Designing a minibinder against a Mukerjeevirus protein

A proline in one of the target's loops marks this site, with binder side chains gathered around it. The target is a carboxypeptidase regulatory-like domain-containing protein from Mukerjeevirus, possibly just one domain of it, and the binder is a helical protein of 78 residues. All structures and binding effects here are computed, and none is measured.

Target sequence: MLSINEVLINPLNAPMPHAKVFLVTVGLTGISLSQGEAHAVSNANGLITFDIPRGTYRVFFQQENTSVKYPVGYILEDVFDNPPVPLTLGSILTEELPIVEE

Starting binder: REELEEELEEAMKRLHRRLKEKNPRIAFNVYVWLKIDPKIILEQMRNGGFFTRREREEYREILEEAIEELEEILRRMQ

Co-folded model of the target and the binder:
């Protein structure tokens, strides 16, 4: 499990309140809890806290007051074996999924 | 036109990869906002957004190359 605790900032170096980060299990079934995508929401001060169970995910970002979800990368299961320091959303994300199917 | 959009996406990925090696937290925020509105974000980056003075000096080459590349692509897309 990876525990994320960080402040999301906007281009003005100010906190991003009420932003959502979504994790959608990629190519895997049966490990996703609650039958849907998991997500975390930043608080009024932009702090997002996210306990991420082991898995491979596509990550989406959604600003407050919009219905648009932006794909922003992937979390690969391998990162759980040797978590980066510092442990942040940025340090665990990669731009592309190495697609190996069948 | 589609080639320019692909070129823009690749340039954003290159910047993200280079910044991630230095400062993953900032790289994430820059990449997210570039995908939302690259023109506004590049202007903010030139004006000191996202980075402290020390970070701008430390990442100078990365930022200058990326900003120039992204702005040129955006100009050609107009």
């Amino acid at each position: 499990m990876l525990s994320i605790n960080e402040v999301l900032i906007n281009p003005l170096n100010a906190p991003m309140p009420h932003a959502k980060v979504f994790l959608v299990t990629v190519g895997l079934t049966g490990i996703s809890l609650s039958q849907g995508e998991a997500h975390a929401v930043s608080n009024a001060n932009g702090l997002i806290t996210f306990d991420i169970p082991r898995g491979t995910y596509r990550v989406f970002f959604q600003q407050e007051n919009t219905s648009v979800k932006y794909p922003v990368g992937y979390i690969l299961e391998d990162v759980f074996d040797n978590p980066p320091v510092p442990l942040t959303l940025g340090s665990i994300l990669t731009e592309e999924l190495p697609i190996v199917e069948e | 036109r589609e080639e320019l959009e692909e070129e823009l996406e690749e340039a954003m990925k290159r910047l993200h990869r280079r910044l991630k090696e230095k400062n993953p937290r900032i790289a994430f925020n820059v990449y997210v906002w570039l995908k939302i509105d690259p023109k506004i974000i590049l202007e903010q980056m030139r004006n000191g957004g996202f980075f402290t003075r020390r970070e701008r000096e430390e990442y100078r080459e990365i930022l200058e190359e990326a900003i120039e590349e992204l702005e040129e692509i955006l100009r050609r897309m107009q």

That proline is the target's P11. In the starting model, the binder's second helix lies across the target's F61, V72 and L89, while its first helix faces the acidic E95 and E96. Mutations are always in the binder, and each design is built from and compared with the current lead, initially the starting sequence.

1. Is predicted binding increased, decreased or unchanged by R to L at position 17, P to D at 24, W to F at 33 and I to V at 36? Decreased. The design has no reliable placement on the target. In the lead, W33 covers the target's N10, P11, M16 and Q63, and I36 meets its F61, Q63 and Y70. Smaller side chains may leave gaps there, but the mutations cannot be judged separately.

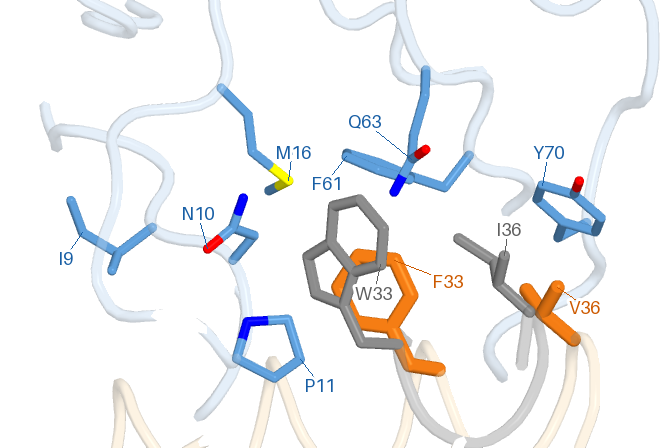
W to F at position 33 and I to V at 36 near the target's P11, M16 and F61, with old side chains gray, new ones orange and target residues blue. Only one of the repeated predictions is pictured each time, with dashes for its possible hydrogen bonds; the text goes by what most predictions agree on, which may be fewer bonds.

2. Do K to Y at position 13 and I to L at 36 give the target a stronger predicted partner? No, a weaker one, with an uncertain binding geometry. Tyrosine cannot keep the salt bridge from K13 to the target's E96, and leucine branches differently from isoleucine. Either could matter.

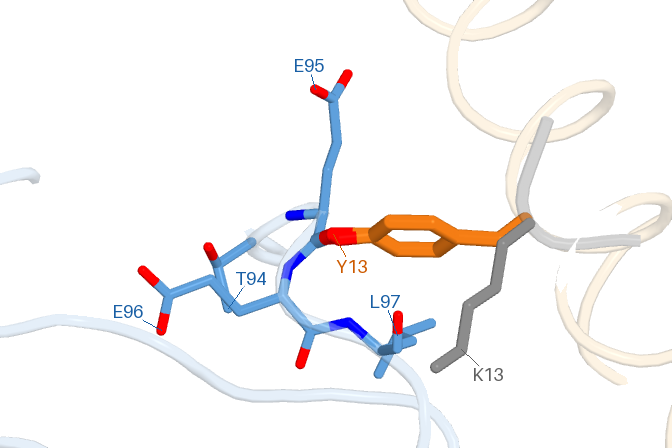
K to Y at position 13 beside the target's E95 and E96.

3. Would you expect P to Q at position 24 and F to V at 28 to loosen the binder's hold? Yes, the modelled hold loosens, and no clear arrangement emerges. In the lead, P24 rests on the target's G90 and S91, and F28 on its L89, G90 and L93. Valine probably cannot fill the space of a phenyl ring.

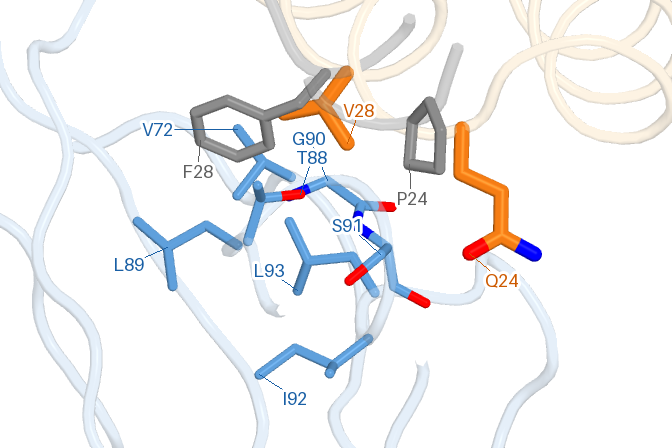
F to V at position 28 and P to Q at 24 near the target's L89, G90, S91 and L93.

4. Is Y to E at position 31 likely to strengthen binding? No, it is predicted to weaken it, and the binder's placement becomes doubtful. Y31 lies against the target's V72 in the lead, and a charged carboxylate is presumably a poor substitute for a ring beside this nonpolar residue.

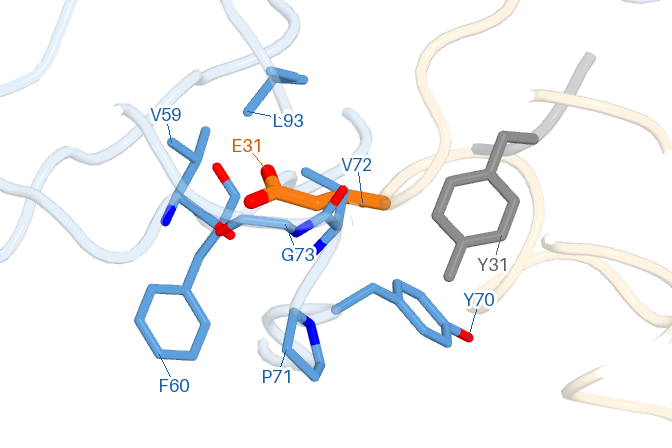
Y to E at position 31 near the target's V72, with the variant laid onto the earlier design's pose.

5. Do F to Y at position 28 and Y to L at 31 improve predicted binding? No, they are a regression, with no dependable model of the complex. One adds a hydroxyl to the ring facing the target's L89 and L93, and the other removes the ring from its V72. Burying an unpaired hydroxyl could be costly.

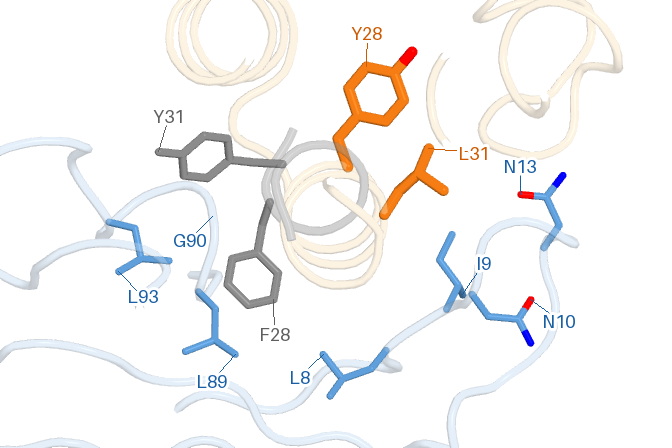
F to Y at position 28 and Y to L at 31, laid onto the earlier design's pose, with the target's L8, L89 and L93.

6. How does predicted binding respond to K to R at position 13, I to Y at 36, Q to K at 44 and F to W at 50? It decreases, and the docking is unresolved. Larger rings replace I36, beside the target's F61, and F50, on its N10 and P11. Crowding is possible, though no single cause is established.

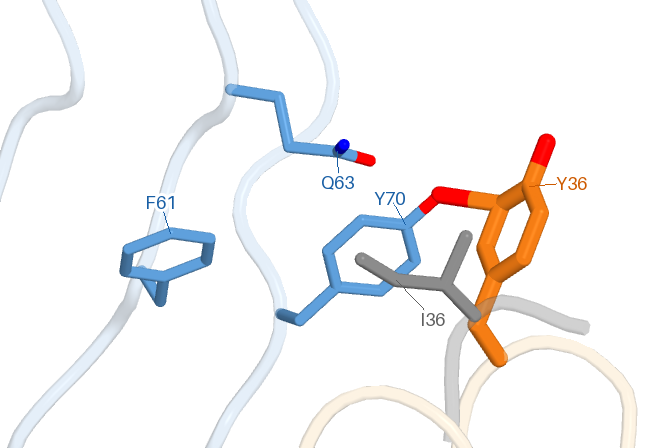
I to Y at position 36 beside the target's F61, Q63 and Y70.

7. Could H to K at position 16 and K to W at 35 make a stronger partner? No, a weaker one is predicted. In the lead, H16 hydrogen-bonds to the target's E95, and K35 only grazes its Y70 and P71. Lysine near glutamate sounds attractive, but without a trustworthy structure the contacts offer no explanation.

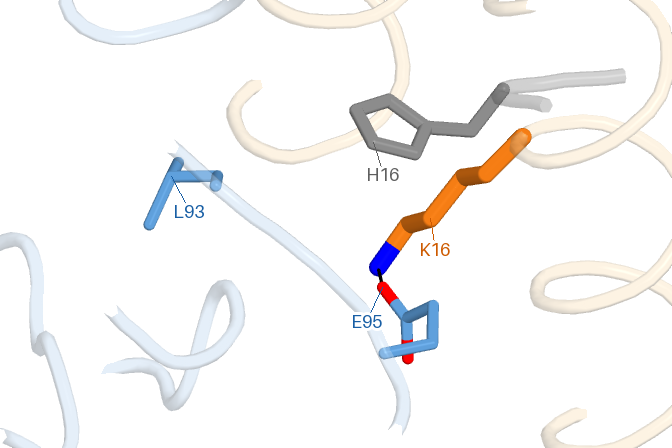
H to K at position 16 near the target's L93 and E95.

8. Should K to A at position 13, N to Y at 29, V to K at 32 and F to S at 50 loosen the hold? Yes, it loosens in the prediction, which settles on no clear geometry. The design removes the charge paired with the target's E96 and the ring on its P11, and puts a charge facing its nonpolar F61 and V72. Each is a plausible cost.

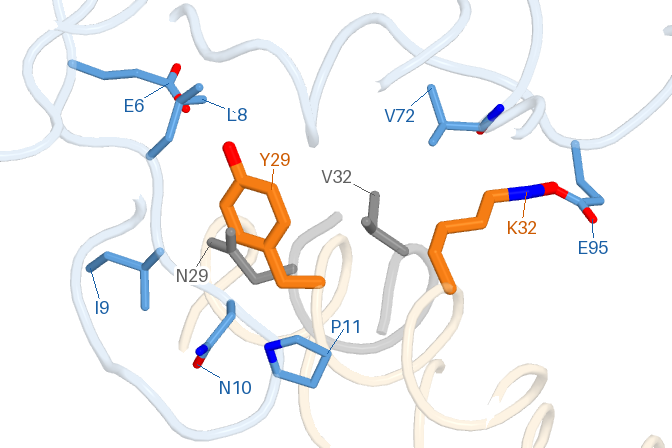
N to Y at position 29 and V to K at 32 near the target's I9 and V72.

9. Is H to F at position 16 likely to strengthen binding? Yes, by a large predicted margin. The hydrogen bond to the target's E95 goes, and F16 lies against both E95 and L93. Binder K20 leaves the target's S91, but P24 reaches its P86, F28 reaches its L8, and N29 hydrogen-bonds to its I9 backbone. A nonpolar ring on L93 seems to seat the whole binder better. This design becomes the current lead.

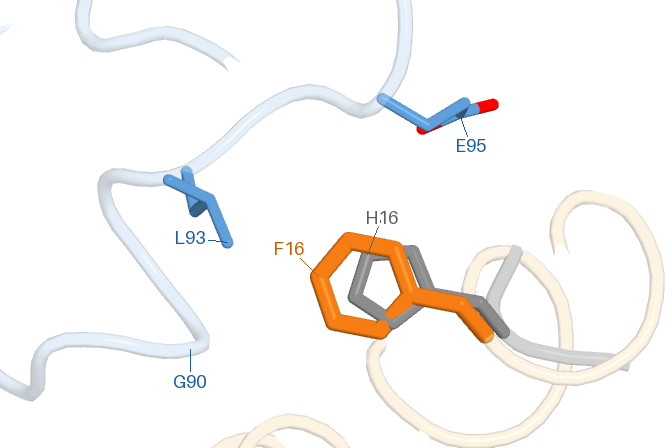
H to F at position 16 beside the target's G90, L93 and E95.

10. Does Q to G at position 44 improve predicted binding? No, it is about the same. Q44 rests on the target's P11, whereas glycine hardly reaches it, so this contact appears dispensable. The lead stays.

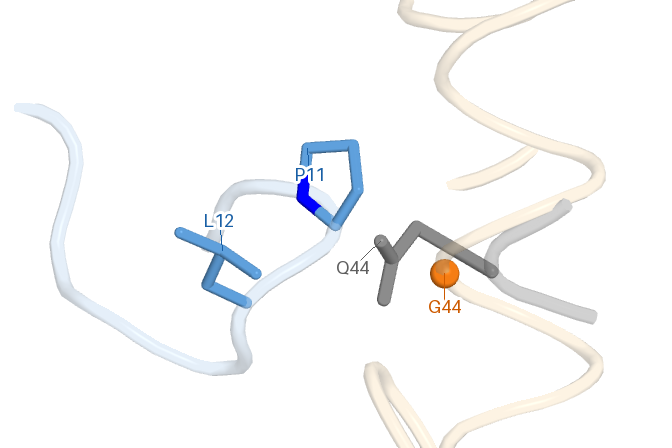
Q to G at position 44 near the target's P11 and L12.

11. Does A to G at position 66 increase, decrease or preserve predicted binding? It is essentially unchanged. Neither residue, in the fourth helix, has a lasting contact with the target. Binder Y31 gains a contact with the target's E95 to no evident benefit, and the mutation is not kept.

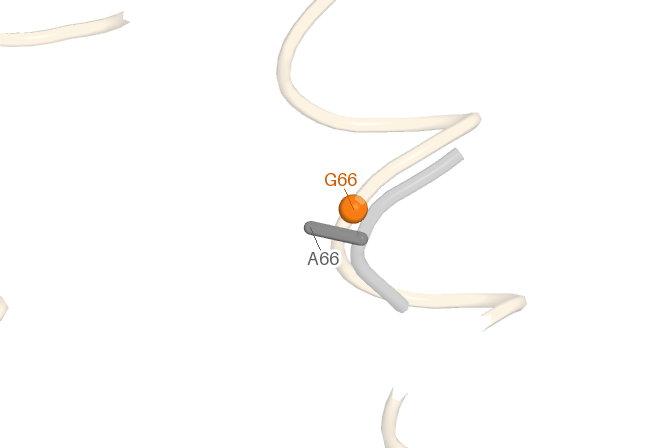
A to G at position 66, with no target residue close enough to be drawn.

12. Do K to P at position 13 and F to Q at 16 offer the target a stronger partner? No, a much weaker one is predicted, with no reliable placement. The design gives up the charge paired with the target's E96 and the ring on its L93. Proline may also distort the first helix.

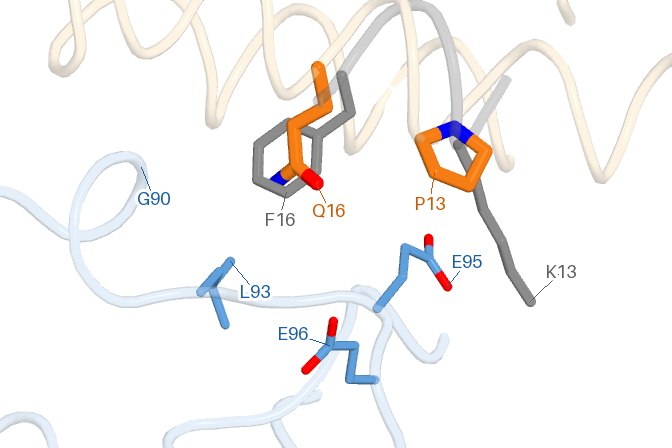
F to Q at position 16 and K to P at 13 near the target's L93, E95 and E96.

13. Would you expect I to K at position 26, V to T at 32, I to A at 41 and Q to G at 44 to loosen the hold? No, the predicted hold tightens. T32 keeps valine's contacts with the target's F61 and V72, and position 26 has no steady contact before or after. A41 and G44 largely withdraw from the target's P11, and binder F50 leaves its I9. These contacts do not explain the gain. All four mutations enter the current lead.

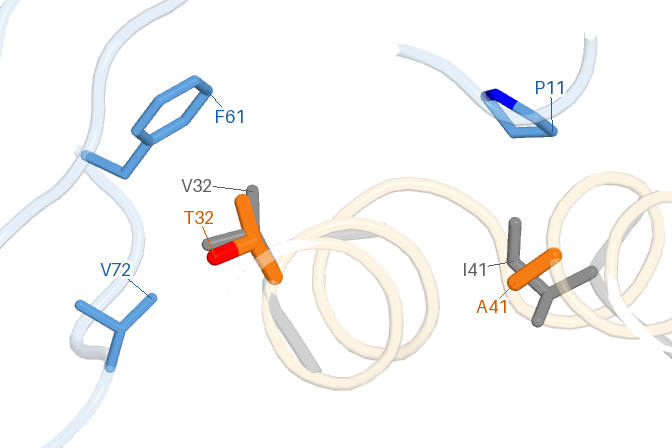
V to T at position 32 and I to A at 41 with the target's P11, F61 and V72.

14. Are K to Y at position 35 and F to L at 50 likely to strengthen binding? No, they are predicted to weaken it greatly. Y35 touches the target's Y70 and V72 but lacks the hydrogen bond K35 now makes to its P71 backbone. L50 keeps the target's P11 but loses N10. Binder N29 picks up N10, apparently too little to compensate.

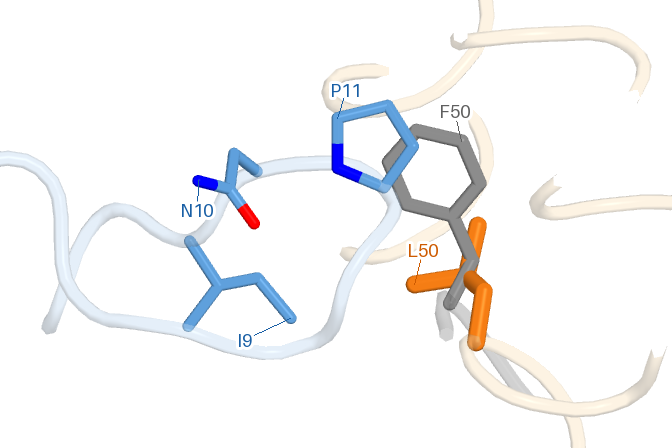
F to L at position 50 beside the target's I9, N10 and P11.

15. Do R to E at position 17 and I to F at 36 represent an improvement? No, a large regression in predicted binding. The salt bridges from R17 and K20 to the target's E95 both disappear, plausibly because the new glutamate repels it. F36 retains the target's Q63 and Y70 but loses F61, which may add to the cost.

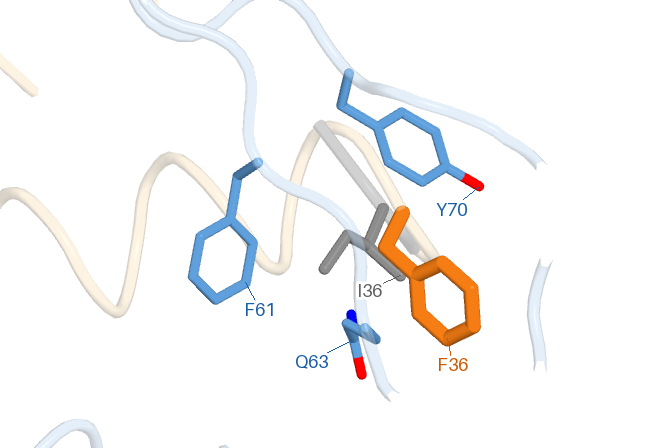
I to F at position 36 beside the target's F61, Q63 and Y70.

16. Which way does predicted binding move with P to F at position 24 and F to Y at 50? It decreases sharply, leaving the binder's position uncertain. In the lead, compact P24 fits against the target's P86, G90 and S91, where a phenyl ring may lack room. The added hydroxyl near the target's N10 and P11 could also contribute.

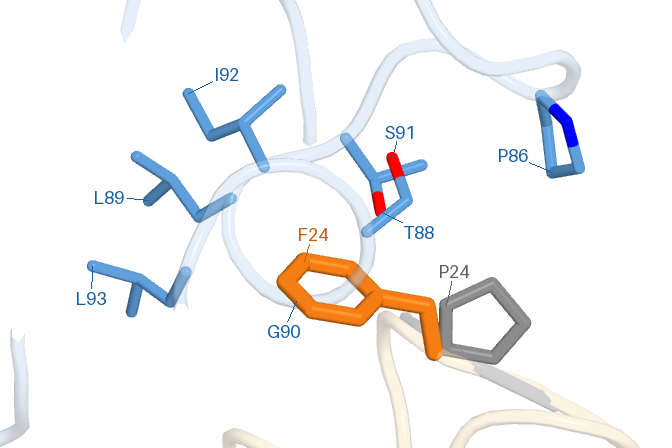
P to F at position 24 near the target's P86, G90 and S91, laid onto the earlier design's pose.

17. Does G to M at position 49 give the target a stronger predicted partner? No, a weaker one. M49 touches the target's L12, but the backbone hydrogen bond between G49 and the target's N13 is lost, as is binder R25's contact with its T88. Glycine may permit a loop shape that methionine disfavors.

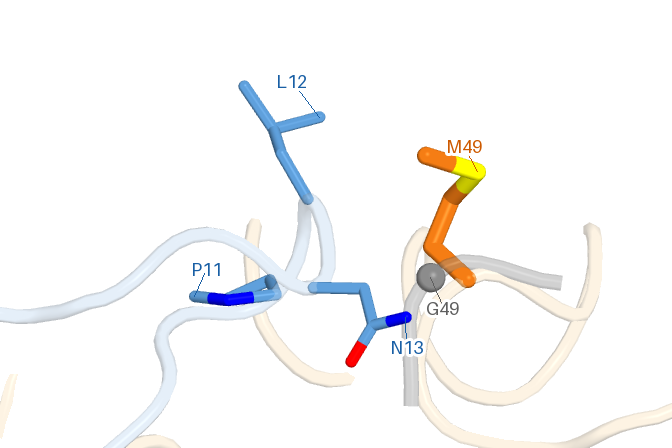
G to M at position 49 near the target's L12 and N13.

18. Would you expect R to S at position 1 and I to Y at 40 to loosen the hold? No, the modelled hold tightens greatly. I40 touches only the target's P11, while Y40 spans P11 and L12. Binder F50 regains the target's I9, although F16 leaves its E95 and K35 its Y70. Position 1 has no steady contact, so broader coverage by tyrosine is a plausible but unisolated cause. Both mutations join the current lead.

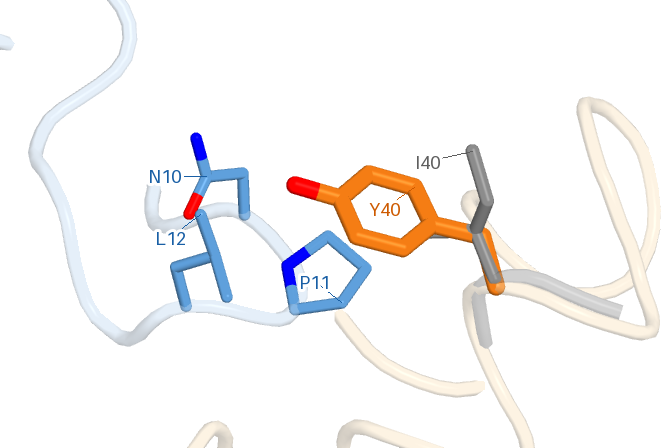
I to Y at position 40 beside the target's N10, P11 and L12.

19. Are F to H at position 16, T to V at 32, G to L at 44 and R to E at 54 likely to strengthen binding? No, predicted binding is much weaker. H16 trades the target's G90 and L93 for a hydrogen bond to E95, and binder K20 loses its salt bridge there. V32 keeps threonine's contacts, L44 reaches the target's P11, and position 54 stays clear of the target. Losing F16 is a likely cause, given design 9, but the others may contribute.

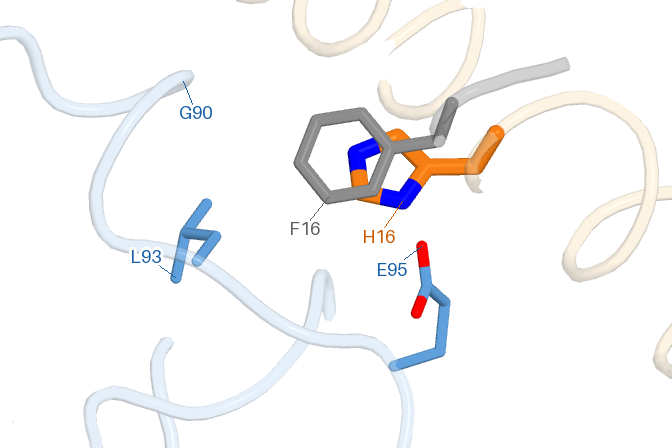
F to H at position 16 beside the target's G90, L93 and E95.

Design 18 is the best overall, with a confidently modelled interface and far better predicted binding than the start. It carries the mutations from designs 9, 13 and 18.

Final binder: SEELEEELEEAMKRLFRRLKEKNPRKAFNVYTWLKIDPKYALEGMRNGGFFTRREREEYREILEEAIEELEEILRRMQ

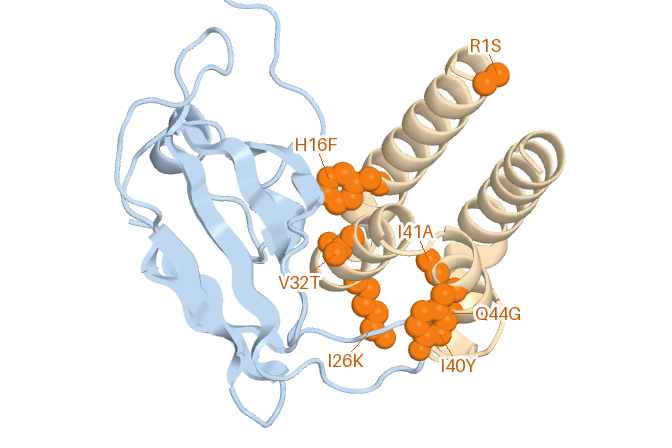
The whole final complex, with the target pale blue, the binder pale orange and side chains that differ from the start as orange spheres.

What does this target want from a binder? The predictions favor aromatic side chains on its nonpolar surfaces. The clearest case is binder F16 on the target's G90 and L93, followed by Y31 on its V72. The best model also places F28 among the target's L8, F61, V72, L89 and L93, and surrounds its P11 with W33, Y40 and F50.

Between these rings, the favored binder keeps compact side chains: P24 against the target's G90 and S91, and T32 and I36 against its F61. Binder K13, R17 and K20 supply positive charge for the target's E95 and E96, while N29, K35 and G49 offer hydrogen bonds to its backbone. Position 44 can do without a side chain.

The predictions disfavor histidine in place of F16, glutamate at 31 and methionine at 49. With less certainty, because these mutations come in groups, they also argue against an acid at 17, large rings at 24 or 36, and replacing F28, W33 or F50.